User: How does a nanobody grip a surface where greasy and aromatic side chains sit beside acidic ones? The target is a Mycobacteriales LLM class flavin-dependent oxidoreductase, possibly just one domain.

Target sequence: MAKTSTGLRFPAKVGVWWNSEPWPIREAQAIAKDIEAMGFGSLFMPEGGGKDALIESAAFLAATDRLVVGTGIANIHFRIPLPAETGARTLAALYLGRFVLGLGVSHAPTWSRCSKVRTASR

Starting nanobody: QVQLVESGGGLVQAGGSLRLSCAASGNIDRIIGMGWYRQTPGSQRELVATIADLEKSDAGNTNYVDSVKGRFTISGDNAKNTVYLQMSSLKPEDTAVYYCNLLQLDRRTGKIYNYWGQGTQVTVSS

Structure prediction before any mutation:
Amino acid sequence: MAKTSTGLRFPAKVGVWWNSEPWPIREAQAIAKDIEAMGFGSLFMPEGGGKDALIESAAFLAATDRLVVGTGIANIHFRIPLPAETGARTLAALYLGRFVLGLGVSHAPTWSRCSKVRTASR
Amino acid sequence: QVQLVESGGGLVQAGGSLRLSCAASGNIDRIIGMGWYRQTPGSQRELVATIADLEKSDAGNTNYVDSVKGRFTISGDNAKNTVYLQMSSLKPEDTAVYYCNLLQLDRRTGKIYNYWGQGTQVTVSS
Repeated sequence: MAKTSTGLRFPAKVGVWWNSEPWPIREAQAIAKDIEAMGFGSLFMPEGGGKDALIESAAFLAATDRLVVGTGIANIHFRIPLPAETGARTLAALYLGRFVLGLGVSHAPTWSRCSKVRTASR
Repeated sequence: QVQLVESGGGLVQAGGSLRLSCAASGNIDRIIGMGWYRQTPGSQRELVATIADLEKSDAGNTNYVDSVKGRFTISGDNAKNTVYLQMSSLKPEDTAVYYCNLLQLDRRTGKIYNYWGQGTQVTVSS
């Protein structure tokens, strides 16, 4: 497992972006397991207000073994900075090297590729 | 629905080669990835190789379990929605049922679906 300069431990370079908000969390967890089993290294989701992104990230991390989970992109209007930072630190401490609070391209400057799979537009 | 049809399995001597094929048909939308898994009786299904872009087999697009690196190559044909596994230098421990797997996005609903083939037996004799 390659460690990036941000401390993230990606098990593979190719990842998935997926809008998971419409689906019951247990179904989304099963899909996260399928993504990991296919050999992808990461799962990123948007933050559109349908679910709490930090809680959903925790659910994905709990359901998987090595998958890096993060937001891509966090909406700055949903949290003031302190709760965003403390929530992200809490997840990072619980799931060492496996969580990232994604803020666009600055979030993942060290990986060679972020592969994306888009859901249907809403 | 999506159907996955594997072919190319069989009996082969150690050191030999086989090429597995898996064709996807039916309601194909956006394929996230395809791959090969294997299973022996009494064990969990093990990832063998995956490919995220059926037209690219480079290291950034493919993933292999360590025990097959350098011996197995995954590739695809996007026009045929087909993935291949070229198996070389086969060992008795490669004996298993090999399953094709497809993960796709249904863009109409936004849901990701997982599909499995029926499996094809590969037997490597010493």

Model: It has to cover the nonpolar groups while leaving the acids water or a polar partner. Here the target presents helical E27, I31, D34, I35, A37 and M38, strand residue W18, and loop residues W23 and F40. Numbering is sequential, with no antibody scheme. All structures and outcomes are computed, and none has experimental support.

User: Each round modifies the incumbent, the best design so far. What would you expect G110Y with N114P to do to binding?

Model: Probably weaken it greatly, and no reliable pose emerges. In the binder's CDR3, G110 makes backbone hydrogen bonds to target W18 and W23, and N114 hydrogen-bonds to target D34. Tyrosine may crowd the tryptophans, while proline cannot donate a hydrogen bond.

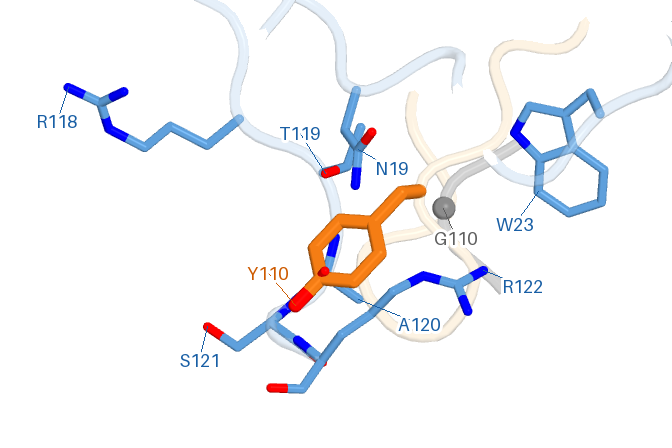
G110Y overlaid on the incumbent's pose near target N19 and W23, with the old side chain gray, the new orange and the target blue. In every panel, a dashed line is a polar contact in that particular model; the text goes by what most predictions agree on, which may be fewer bonds.

User: Is L105V, K111D and I112V an improvement or a regression?

Model: A large predicted regression, with no dependable pose. Binder L105 has no steady contact, but K111 lies against target W23 and forms a salt bridge with E27, and I112 packs on target W18 and I31. Aspartate could repel E27, and valine offers less surface.

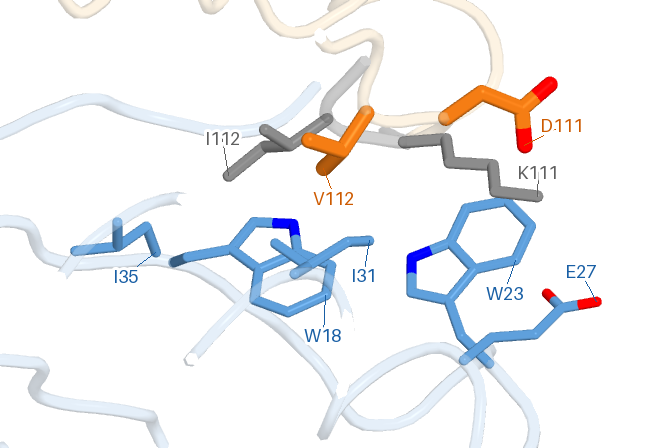
K111D and I112V overlaid near target W18, W23, E27 and I31.

User: Judge N101L with L105D: does binding drop?

Model: Yes, predicted binding drops sharply, and the placement becomes uncertain. In CDR3, N101 only grazes target M38 and L105 has no regular partner, so the contacts do not explain this loss.

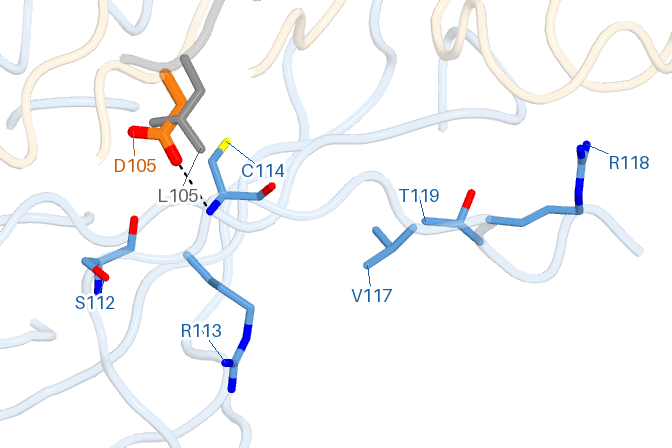
L105D near target S112, R113 and C114.

User: What should K111I with I112V do?

Model: Probably weaken binding greatly, leaving no trustworthy pose. Isoleucine keeps hydrocarbon at binder position 111 but cannot pair with target E27. Both rounds containing I112V also remove that lysine, so their effects remain entangled.

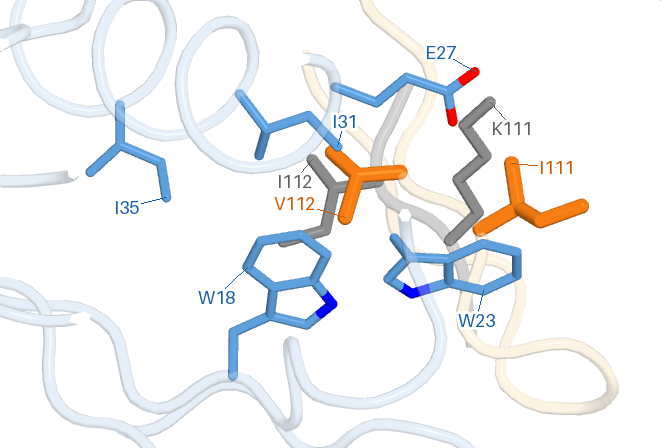
K111I and I112V overlaid near target W18, W23, E27 and I31.

User: Are G35Y, L103F and I112R a step forward or back?

Model: A long step back in the prediction, with the pose unresolved. G35 in CDR1 brushes target M38, while L103 in CDR3 rests on target D34, I35 and M38. Two new rings may overfill that space, and arginine brings charge to the nonpolar contact with target W18 and I31.

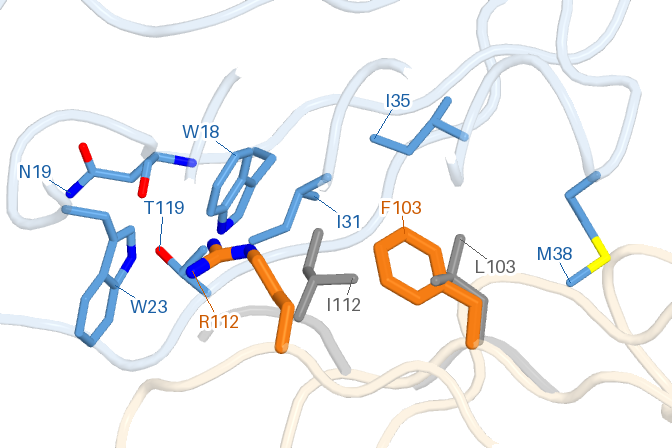
L103F and I112R overlaid near target W18, I31, I35 and M38.

User: Does binding fall with T109D and G110R?

Model: Yes, it is predicted to fall steeply, with no settled pose. Binder T109 only skims target W23, whereas G110 bonds through its backbone to both tryptophans. Arginine has those backbone atoms too, but may lack the room or flexibility to position them.

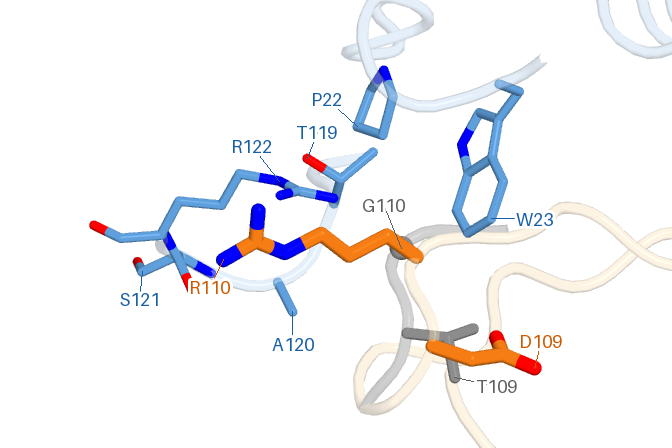
T109D and G110R overlaid near target P22 and W23.

User: What do you expect from L102D with N114M?

Model: Probably weaker binding, though the decline is less severe than the earlier ones. The pose is again uncertain. Binder L102 lightly touches target M38, where an acid may be unwelcome, and methionine cannot replace N114's hydrogen bond to target D34.

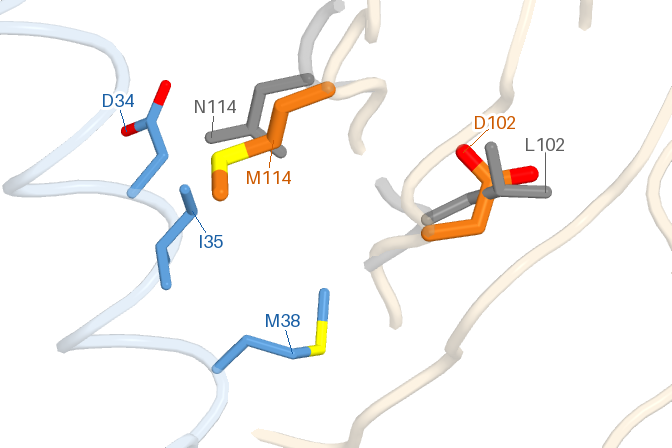
L102D and N114M overlaid near target D34, I35 and M38.

User: Is L103I with K111R better or worse?

Model: Much worse by prediction, with no credible pose. Binder 103 stays nonpolar and 111 stays positive, which suggests that shape matters. Isoleucine branches closer to the backbone and may fit target I35 and M38 poorly, or arginine's broad tip may not suit the space by W23 and E27.

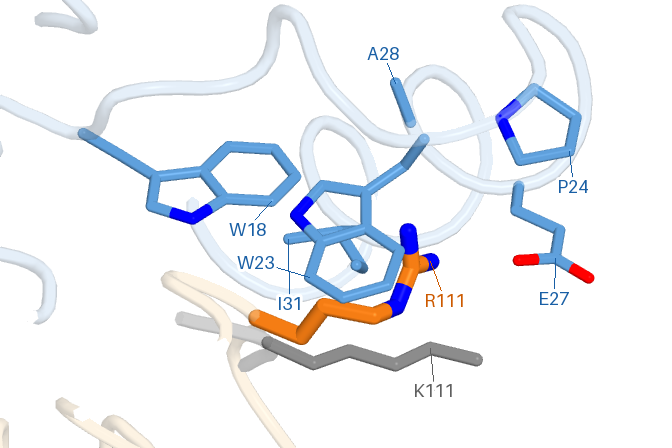
K111R overlaid near target W23, E27 and I31.

User: Judge T50F, R108F and T109V: does binding drop?

Model: Yes, computed binding drops heavily, and no firm pose remains. T50 in CDR2 packs on target M38 and hydrogen-bonds to its backbone. Phenylalanine removes the hydroxyl and adds bulk, a plausible cause because binder R108 and T109 contribute little contact.

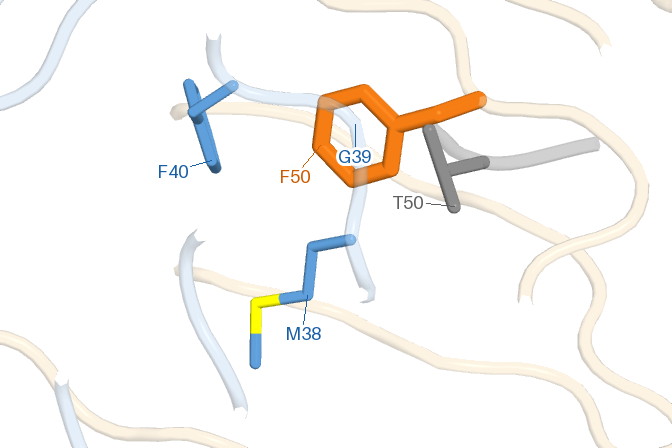
T50F near target M38, G39 and F40.

User: What would R30K with G110N do?

Model: Probably weaken binding greatly, with the placement in doubt. R30 in CDR1 has no steady contact and lysine keeps its charge, so suspicion falls on binder G110. Tyrosine, arginine and asparagine all appear in losing variants, consistent with a need for glycine beside the target's tryptophans.

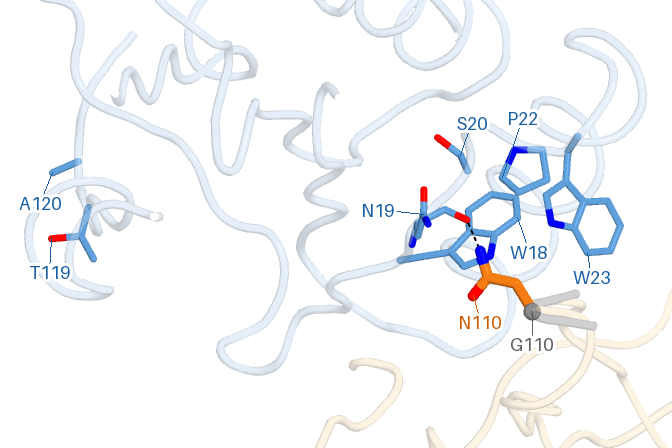
G110N near target W18, N19 and W23.

User: Is S57A with R107K an improvement or a regression?

Model: A predicted improvement, and this variant becomes the incumbent. Neither position 57 in CDR2 nor 107 in CDR3 holds a steady target contact before or after, so the contacts leave the gain unexplained.

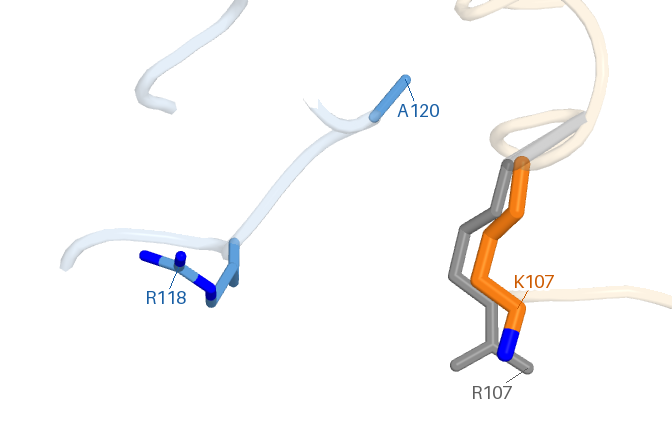
R107K near target R118 and A120.

User: Does binding decline with G35Y and N114F?

Model: Yes, the predicted decline is large, and the pose is unreliable. The incumbent's N114 both packs on target D34 and hydrogen-bonds to it, but phenylalanine offers that acid no donor. Tyrosine at binder 35 may also crowd target M38.

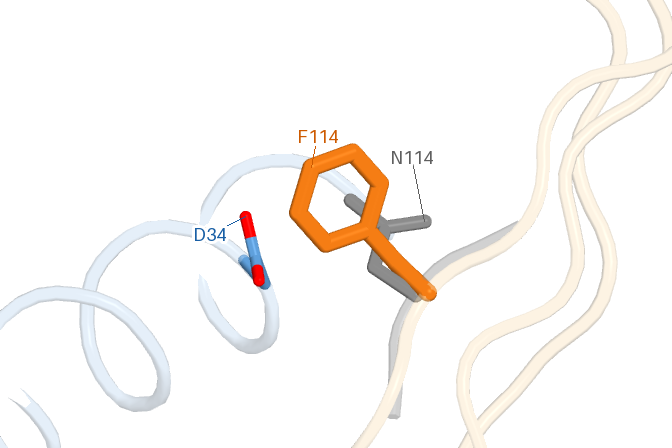
N114F overlaid near target D34.

User: What do you expect from A57S, Q104Y and D106S?

Model: Probably stronger binding, so this is the new incumbent, with serine restored at 57 and K107 retained. Binder 57 and 104 still lack steady contacts. S106, in CDR3, now grazes target R113, and binder K111 gains packing on target I31. That extra packing may help, but no single mutation can take the credit.

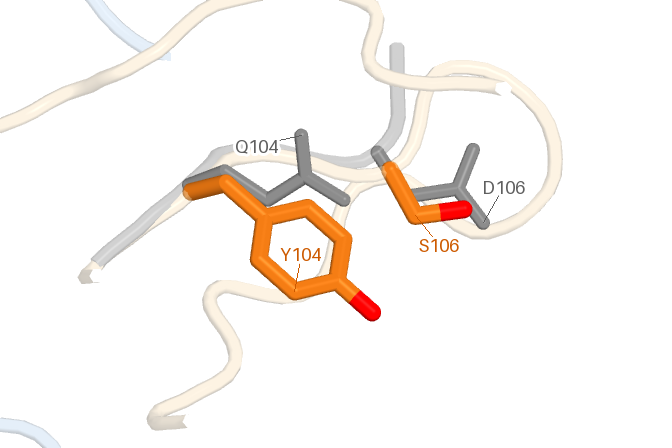
Q104Y and D106S, with no target residue close enough to draw.

User: Is G35Y with L103F a gain or a loss?

Model: A large predicted loss, with no convincing pose. Binder I112 is intact this time, so this pair does harm without I112R. Both positions meet target M38, and rings may be too large where glycine and leucine fit.

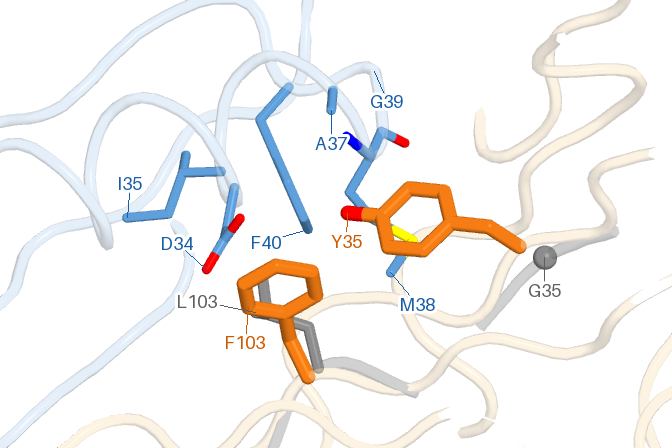
G35Y and L103F overlaid near target D34, I35 and M38.

User: Judge T50G, R108D and T109I: does binding drop?

Model: Yes, modelled binding drops a long way, and the pose is undetermined. Glycine removes the side chain that binder T50 sets against target M38. In this incumbent, R108 brushes target R113 and the T109 backbone hydrogen-bonds to it, so those mutations could matter too.

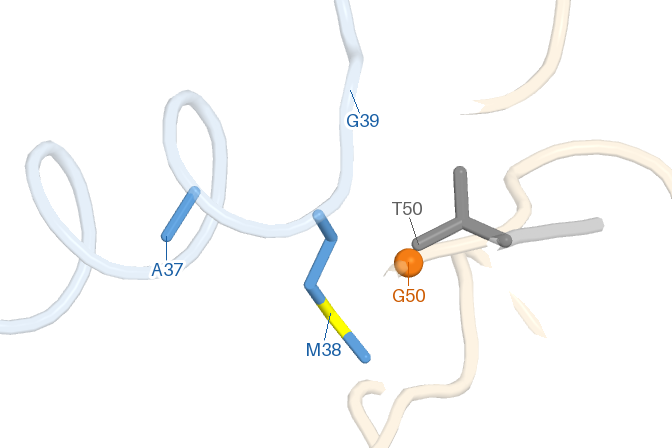
T50G near target A37, M38 and G39.

User: What should L103W with K111W do?

Model: Probably weaken binding greatly, with no secure pose. Tryptophan may be too large for binder L103's place on the target helix. At 111 it replaces a lysine whose hydrocarbon stem covers target W23 and I31, and it has no charge to offer E27.

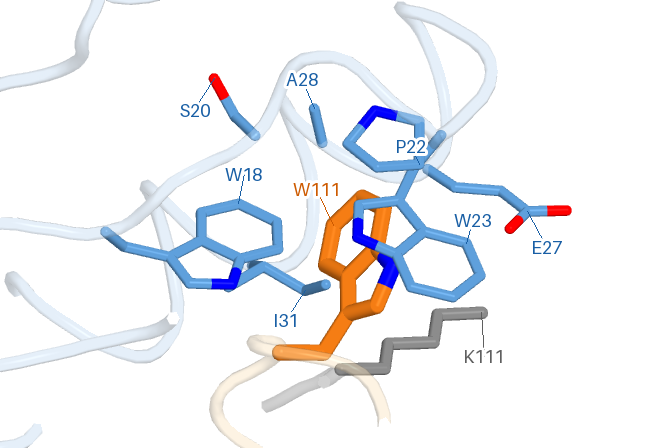
K111W overlaid near target W23, E27 and I31.

User: Is I32L with L102V an improvement or a regression?

Model: A predicted improvement, and both mutations are kept. In CDR1, L32 still packs on target F40, but loses I32's contact with target C114 and backbone hydrogen bond to K116. Binder V102 gives up a faint touch on target M38, and framework Y37 loses its hydrogen bond to the backbone of target A37. These losses do not account for the gain.

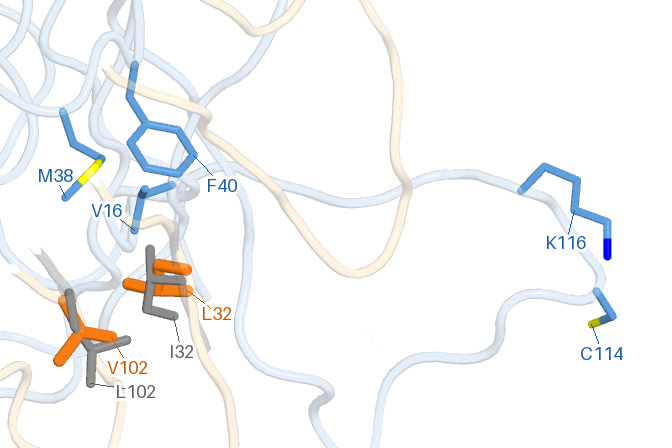
I32L and L102V near target M38, F40, C114 and K116.

User: Which design is best overall?

Model: That last variant, which carries I32L, L102V, Q104Y, D106S and R107K. Its predicted binding is far better than the start's, and its modelled interface is confident.

Final sequence: QVQLVESGGGLVQAGGSLRLSCAASGNIDRILGMGWYRQTPGSQRELVATIADLEKSDAGNTNYVDSVKGRFTISGDNAKNTVYLQMSSLKPEDTAVYYCNVLYLSKRTGKIYNYWGQGTQVTVSS

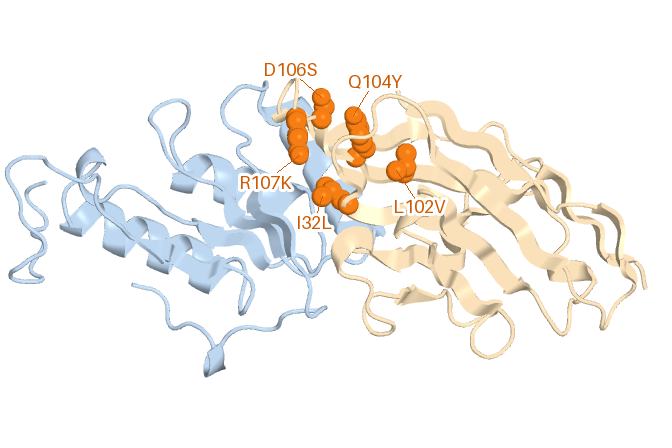
The final complex, with the target pale blue, the binder pale orange and side chains that differ from the start as orange spheres.

User: What does this target want from a binder?

Model: The predictions favor aliphatic packing with a few well-placed polar groups. Binder L103 covers target D34, I35 and M38, I112 covers W18 and I31, and L32 and A52 meet F40. Binder K111 supplies both a stem for target W23 and I31 and a charge for E27. N114 hydrogen-bonds to target D34, T50 to the M38 backbone, and G110 through its own backbone to W18.

The predictions argue against rings at binder 35 and 103, any side chain at 110, and losing the polar groups at 50, 111 and 114. Even similar replacements in this core are risky. Gains come from mutations around it, though some peripheral changes also fare badly. Because every round combines mutations, each single-residue preference remains an inference.